# Minibinder edits against a Thermomonosporaceae NUDIX domain-containing protein

Target sequence: MVFPVYAGKAVLLRVFRHATRRWHVEFPRGFAEAGETGAQTAARELTEEVGVPPAVVEPLGTLHTDTGMTSGEVGLFWARIDAPPRPGGGEGIDRVLLADAARLGALLDDGTITDSFTQVAVLKAERRGLPPFGGG

Starting binder, 92 residues: GLMAEVRELIKKIRSGSKEALEKLKKIKKEIIKELKGSKDIVHKSIRRSLKDQLRMLNRLAASKDIAKSFDQDTQIRLDMFVDVSLKLLYSQ

Here is the predicted structure of the unmutated complex.
């Protein structure tokens, strides 16, 4: 999972998920290829999804998806991109959204963002004072 | 049918069969091809999910010991391919 930032704003995807039959607002995520580090996976996924490679990638830590049910562990990253993001070739993704801290808060409060990985990435970036969050 | 065949392949992969792993990859690739060009948003979402799952399978195939690398998370993801994606495509 990668939390991308462009011009001080979070970069989110609007993605359709067949498991829920709904559109979701999420950060980019995907599986590692053989031999990739977590940071390499984050950079590749970001490039594929928004068409721009990161200039900076920082680790945000990890999460387990459901310790009562699975061993699944997810690496979390924050990234800065220095060129305008655009929708990549990803099927089921119809747009890229830019959100400052206030808009992220609104999307969380109104239930637009429900993806657990996205919410944990927001929490971790906010606690570290990373853009789009200010004042630490 | 296809779901039963895939469940049998999953069992063989768990036991370390590279042959079963390559057969499952082929089945996923064929479904990806079958759904190409569809305007159905469910089909587009399934194609995207299958491409992601192929990366997981390629990583498993590149491991030194498939059976040792086959963990509970891998089992759950392969079972969900049957229970979510195949059911949406082939169940009424």
């Amino acid at each position: 999972m990668v939390f991308p930032v462009y011009a001080g704003k979070a970069v989110l995807l609007r993605v359709f998920r067949h498991a829920t039959r709904r559109w979701h607002v999420e950060f980019p995520r995907g599986f590692a290829e053989a031999g990739e580090t977590g940071a390499q996976t984050a950079a590749r996924e970001l490039t594929e999804e928004v068409g721009v490679p990161p200039a900076v990638v920082e680790p945000l830590g990890t999460l387990h998806t459901d310790t009562g049910m699975t061993s699944g562990e997810v690496g979390l990253f924050w990234a800065r991109i220095d060129a305008p993001p655009r929708p990549g070739g990803g099927e089921g993704i119809d747009r890229v959204l830019l959100a400052d801290a206030a808009r992220l808060g609104a999307l969380l409060d109104d239930g637009t963002i429900t993806d657990s990985f996205t919410q944990v990435a927001v929490l971790k970036a906010e606690r570290r004072g990373l853009p789009p969050f200010g004042g630490g | 049918g296809l779901m039963a065949e895939v469940r049998e392949l999953i069992k063989k992969i768990r036991s370390g069969s590279k042959e079963a792993l390559e057969k499952l990859k082929k089945i996923k690739k064929e479904i990806i091809k079958e759904l190409k060009g569809s305007k159905d948003i469910v089909h587009k979402s399934i194609r995207r999910s299958l491409k992601d799952q192929l990366r997981m399978l390629n990583r498993l195939a590149a491991s030194k010991d498939i059976a040792k690398s086959f963990d509970q998370d891998t089992q759950i993801r392969l079972d969900m391919f049957v229970d979510v994606s195949l059911k949406l495509l082939y169940s009424q």

The site on this NUDIX domain-containing protein is built largely from loops. One side has the target's F16, H18, A19 and W23. Elsewhere lie its F31–A34 loop, the neighbouring helix bearing R44 and E48, the M69–G72 loop and a loop carrying E91. The binder meets these with its third and fourth helices.

All structures and outcomes here are computed predictions, with no experimental check. Each variant is made from, and compared with, the baseline, meaning the best design so far.

## 1. D52H

The binder's D52, in helix 3, rests against the target's F31 and is changed to histidine. The variant ranks far worse and is dropped. The model cannot place it reliably on the target. A bulkier ring may fit poorly beside F31, or the lost negative charge may matter.

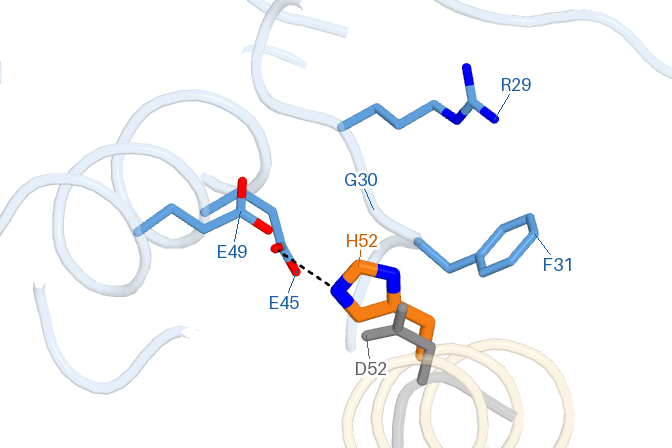
D52H near the target's F31, with the old side chain in gray, the new one in orange and target residues in blue. Only one of the repeated predictions is pictured each time, with dashes for its possible hydrogen bonds; the text counts only contacts that most of the models share.

## 2. R59K

R59, further along the binder's helix 3, lies against the target's A32 and A34. With lysine here, predicted binding is much weaker, and the baseline stays. No dependable binding pose emerges. Since the charge is preserved, arginine's reach or its flat guanidinium group is probably what suits this loop.

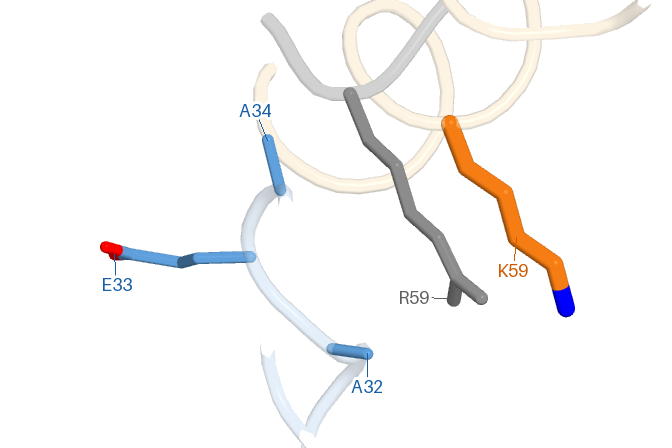
R59K beside the target's A32, E33 and A34.

## 3. R55W

This edit puts tryptophan in place of R55 in the binder's helix 3. The arginine forms salt bridges with the target's E33, E45 and E48, despite the like charge of the target's R44 nearby. Predicted affinity falls steeply, and the edit is discarded. The binder's position becomes uncertain, plausibly because a neutral ring cannot pair with the glutamates.

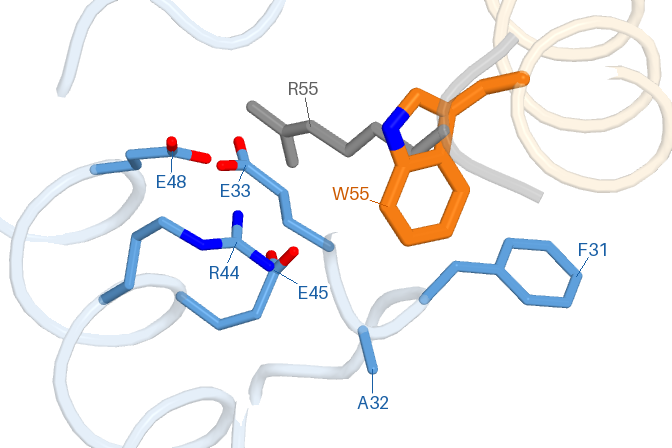
R55W, overlaid on the baseline pose, among the target's E33, R44, E45 and E48.

## 4. I41V and R77K

The binder's I41, in helix 3, sits against the target's F16 and W23, while its R77, in helix 4, leans on the target's F31. Shortened to valine and lysine, they give a variant that ranks far below the baseline and is not kept. It has no trustworthy pose. Either edit could reduce contact with an aromatic ring, but their effects cannot be separated.

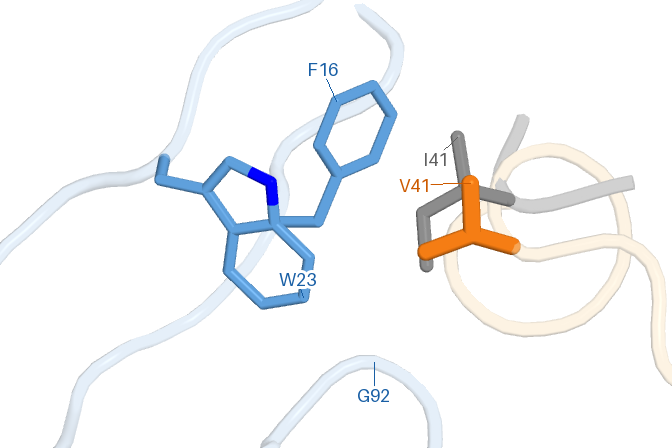
I41V beside the target's F16, W23 and G92.

## 5. R55Y

Tyrosine now replaces the binder's R55, the partner of the target's E33, E45 and E48. Predicted binding weakens sharply, so arginine stays. The model again finds no convincing arrangement. Tyrosine can donate a hydrogen bond yet fares as tryptophan does, which suggests that this acidic patch needs a positive charge, a flexible side chain, or both.

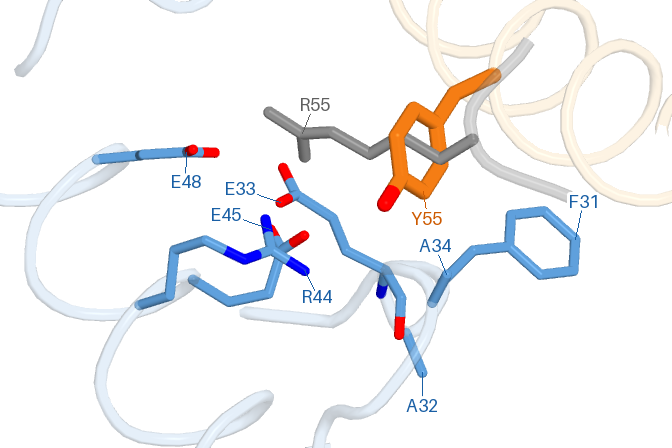
R55Y, overlaid on the baseline pose, near the target's E33, R44, E45 and E48.

## 6. D52S

The binder's D52, against the target's F31, becomes the smaller serine. This ranks much worse and is set aside. No reliable complex is predicted. Bulk alone cannot explain both this result and D52H, so the shared loss of the carboxylate is a likelier cause, although contact with F31 does not show why it would be needed.

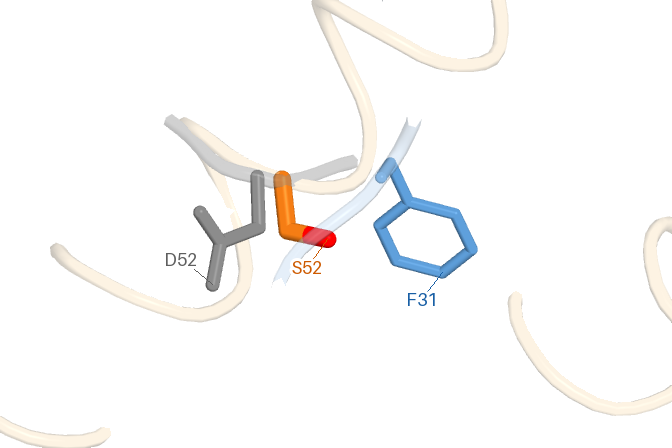
D52S, overlaid on the baseline pose, next to the target's F31.

## 7. I46K

I46, in the binder's helix 3, presses on the target's H18 and is swapped for lysine. There is a large fall in predicted affinity, and the baseline is unchanged. The variant does not settle into a clear pose. Lysine probably gives the histidine ring a poorer nonpolar surface, and it brings positive charge near the target's R17 and R21.

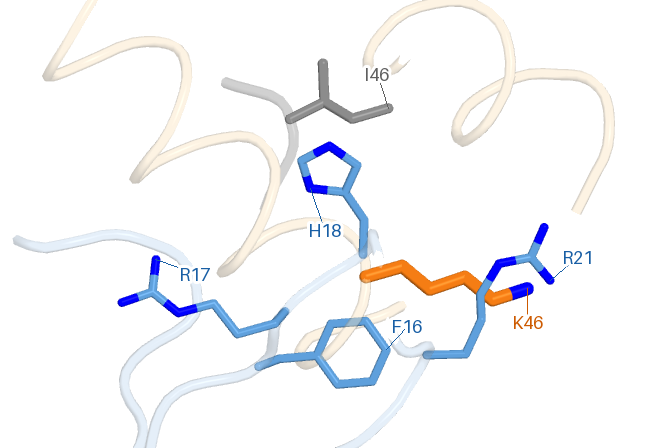
I46K, overlaid on the baseline pose, near the target's R17, H18 and R21.

## 8. D52H and D73N

Histidine again replaces the binder's D52 at the target's F31. Asparagine also replaces D73, in the binder's helix 4, which hydrogen-bonds to the target's T70 and touches G72. The pair ranks far worse, and neither edit is kept. The pose is unresolved, as with D52H alone, so all that can be said of D73N is that it provides no rescue.

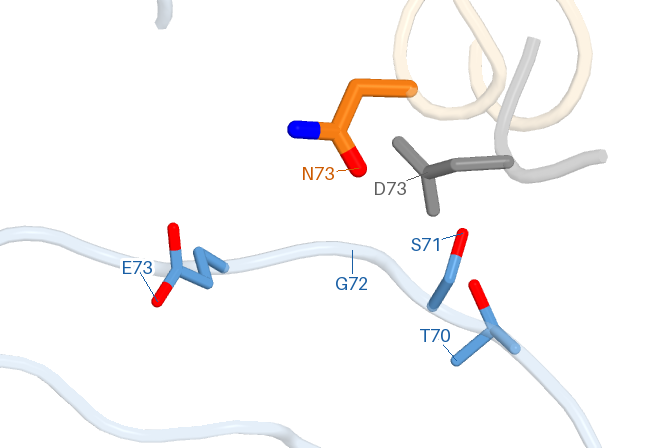
D73N beside the target's T70, S71 and G72.

## 9. L88I

L88, late in the binder's helix 4, lies against the target's H18 and becomes its isomer, isoleucine. Predicted binding is about the same, so the baseline keeps leucine.

I88 still meets H18 and also reaches the target's R21. Elsewhere, the binder's I41, R48 and D73 gain contacts with the target's G92, E91 and G72 respectively, while its I76 leaves the target's T70. Either branched hydrocarbon appears to serve at position 88.

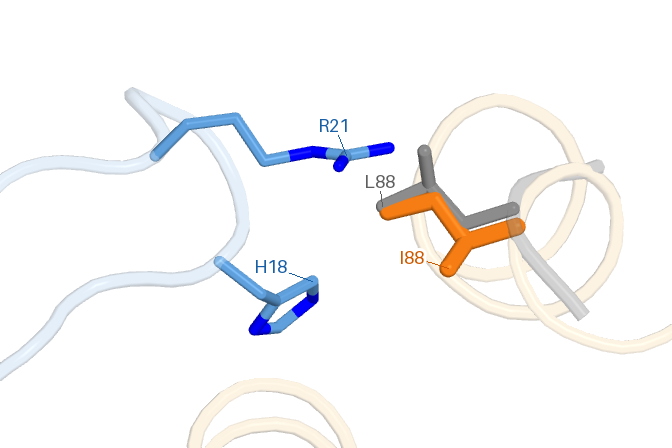
L88I next to the target's H18 and R21.

## 10. I76G

This edit removes the side chain of the binder's I76, which reaches from helix 4 to the target's T70. The ranking hardly moves, and the edit is not adopted. G76 has no lasting contact with the target, and the hydrogen bond from the binder's D73 to T70 also disappears. Neither contact seems to contribute much.

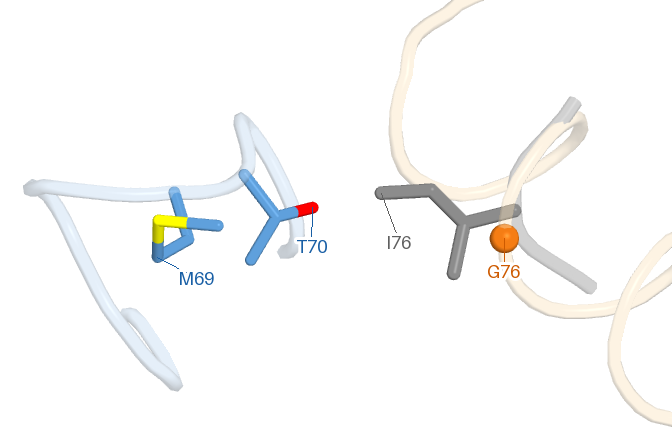
I76G near the target's M69 and T70.

## 11. A62R and D73S

The binder's A62, in helix 3, only grazes the target's A34 and becomes arginine. Its D73, which contacts the target's T70 and G72, becomes serine. Predicted affinity is essentially unchanged, and the baseline stands. R62 rests on A34, while S73 just skims the target's T70–G72 stretch. Both edits may be neutral, or a gain may cancel a loss.

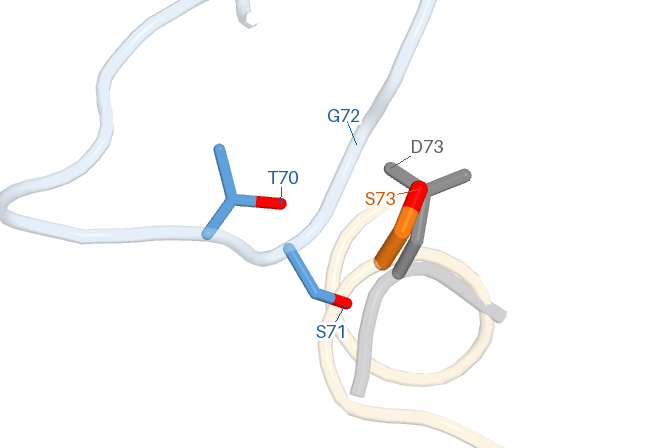
D73S beside the target's T70, S71 and G72.

## 12. S91G

S91, in the binder's C-terminal tail, makes no consistent contact with the target and is changed to glycine. The variant ranks better and becomes the baseline. G91 makes no consistent contact either, so the interface does not explain the gain. Glycine often suits the end of a helix, which is one possible reason.

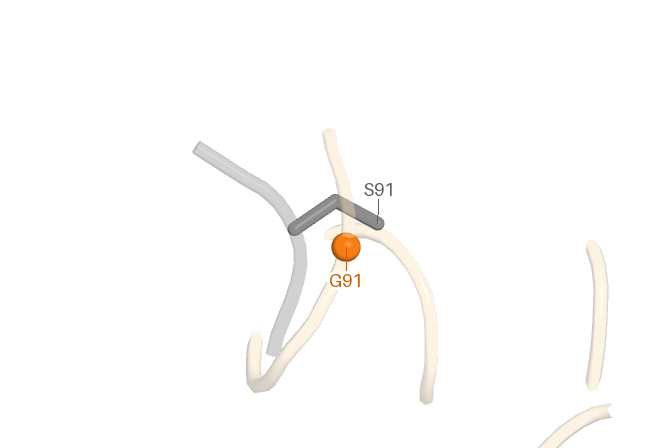
S91G, with no target residue close enough to be drawn.

## 13. D71Q and Q72D

These edits shift a negative charge along the binder by one position. D71, in the loop before helix 4, brushes the target's S71. Q72, in that helix, hydrogen-bonds to the backbone of the target's M69 and lies against T70. Predicted binding is stronger, and both edits join S91G in the baseline.

Both new residues only skim the target's S71, and the binder's I76 loses contact with the target's T70, so the contacts do not account for the improvement. Aspartate may stabilize the start of the helix, but neither edit is tested alone.

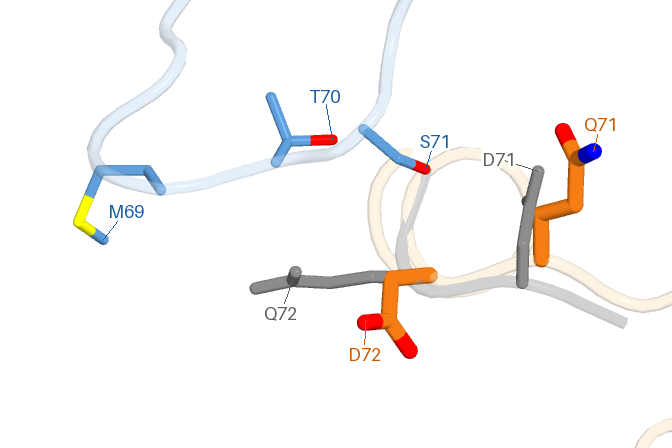
D71Q and Q72D near the target's M69, T70 and S71.

## 14. S85L

The hydroxyl-bearing S85, in the binder's helix 4, hydrogen-bonds to the target's H18. Replacing it with leucine makes predicted affinity fall a long way, and serine is retained.

L85 finds no steady partner on the target. The binder's V84 and R55 lose their packing against the target's A19 and R44 respectively, although the binder's D73 bonds to the target's T70. A small polar group probably fits beside H18 in a way that leucine cannot.

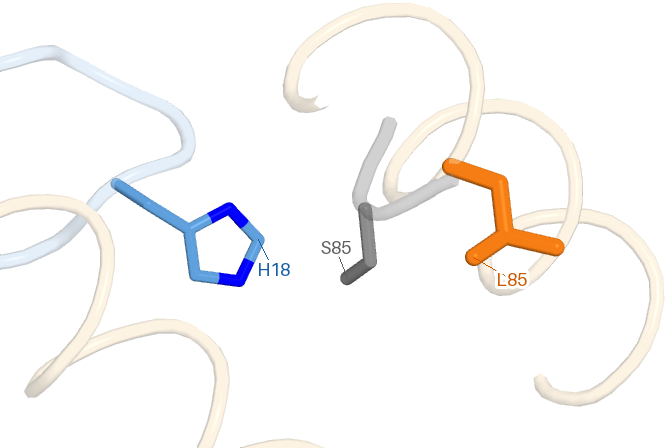
S85L beside the target's H18.

## 15. M80F

M80, midway along the binder's helix 4, has no persistent contact with the target and becomes phenylalanine. Predicted affinity rises, and the edit is carried into the baseline. F80 lies against the target's H18 and A19, while the binder's V84 gives up its contact with A19. The broad, rigid ring likely covers this loop more effectively than flexible methionine.

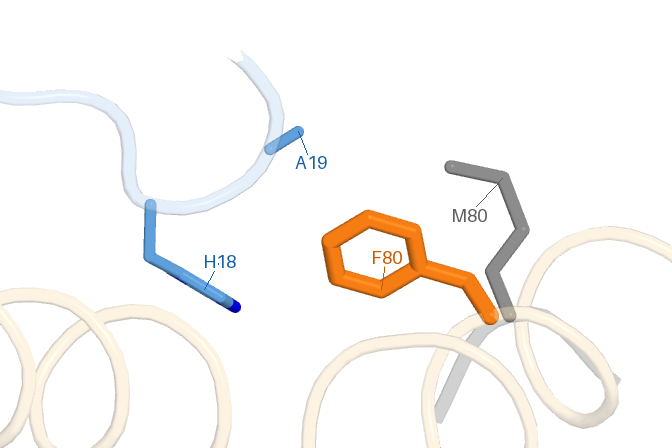
M80F next to the target's H18 and A19.

## 16. L88D

Aspartate takes the place of the binder's L88, which contacts the target's H18. Against the baseline this ranks far worse, so it is dropped. The model gives no reliable placement. Given that isoleucine is tolerated, the position seems to need nonpolar bulk, which a short, charged side chain does not supply.

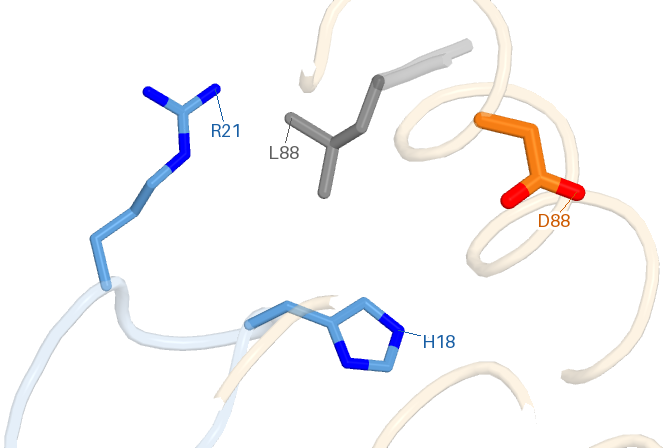
L88D, overlaid on the baseline pose, near the target's H18 and R21.

## 17. K51E

The binder's K51, in helix 3, forms a salt bridge with the target's E91, and this edit reverses its charge. Predicted binding is weaker, and lysine stays. E51 makes no sustained contact with the target, though the binder's R48 now rests against E91. Losing the ion pair and putting like charges near each other probably explains the decline.

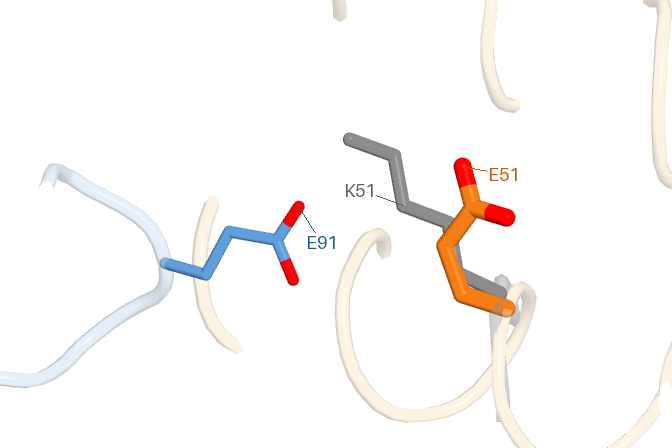
K51E near the target's E91.

## 18. K29E and L88D

K29, in the binder's helix 2, has no regular contact with the target and becomes glutamate. Alongside it, aspartate again replaces the binder's L88 at the target's H18. Predicted affinity drops heavily, and neither edit is adopted. No credible pose is found. L88D does this by itself, so the effect of K29E remains unknown.

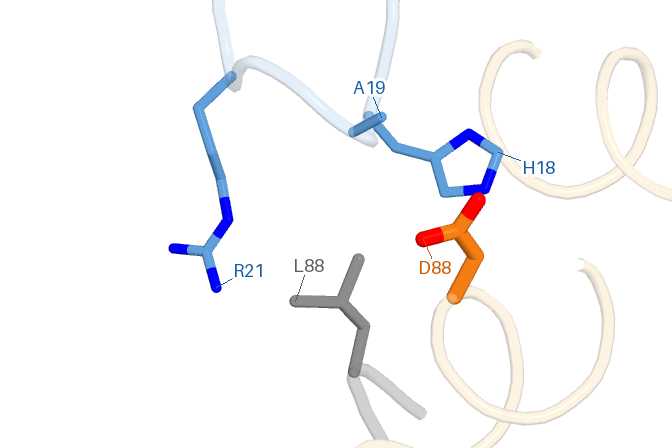
L88D, overlaid on the baseline pose, near the target's H18, A19 and R21.

## The resulting design

Best design overall: GLMAEVRELIKKIRSGSKEALEKLKKIKKEIIKELKGSKDIVHKSIRRSLKDQLRMLNRLAASKDIAKSFQDDTQIRLDFFVDVSLKLLYGQ

It carries D71Q, Q72D, M80F and S91G, ranks far better than the starting binder, and has a confidently predicted interface. In this model the binder's D72 hydrogen-bonds to the target's T70 and S71, a closer engagement than when the edit is first made.

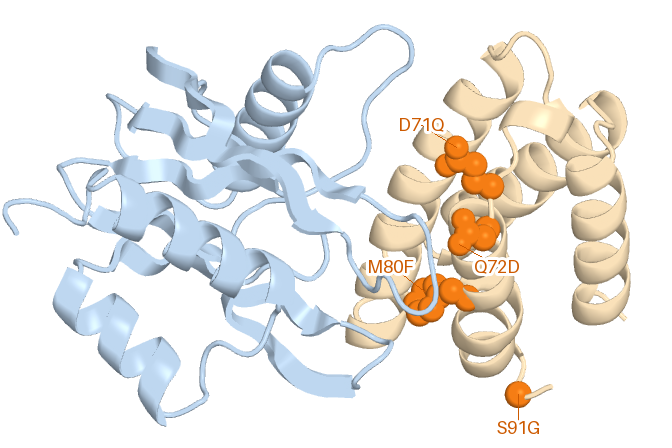
The whole final complex, with the target in pale blue, the binder in pale orange and side chains that differ from the start as orange spheres.

## What this target wants from a binder

Around the target's H18, the predictions favor nonpolar packing combined with small hydrogen-bonding groups. On the binder, that means isoleucine at 46, phenylalanine at 80, leucine or isoleucine at 88, and serine at 85. The binder's S45 also bonds to H18 and the neighbouring backbone, though it is never edited.

Facing the target's glutamates, they favor positive charge: the binder's R55 for E33 and E48, and its K51 for E91. Along the target's F31–A34 loop, they favor keeping the binder's D52 and R59. The binder's I41 and R77, which meet aromatic rings, are best retained too, though they are only tested together.

The side facing the target's M69–G72 loop looks more forgiving. The binder's I76 appears dispensable, and Q71 with D72 is favored as a pair. Glycine at binder position 91 helps for reasons the contacts do not reveal.

The binder edits to avoid, by these predictions, are aromatic rings at 55, histidine or serine at 52, lysine at 46 or 59, leucine at 85, aspartate at 88 and glutamate at 51.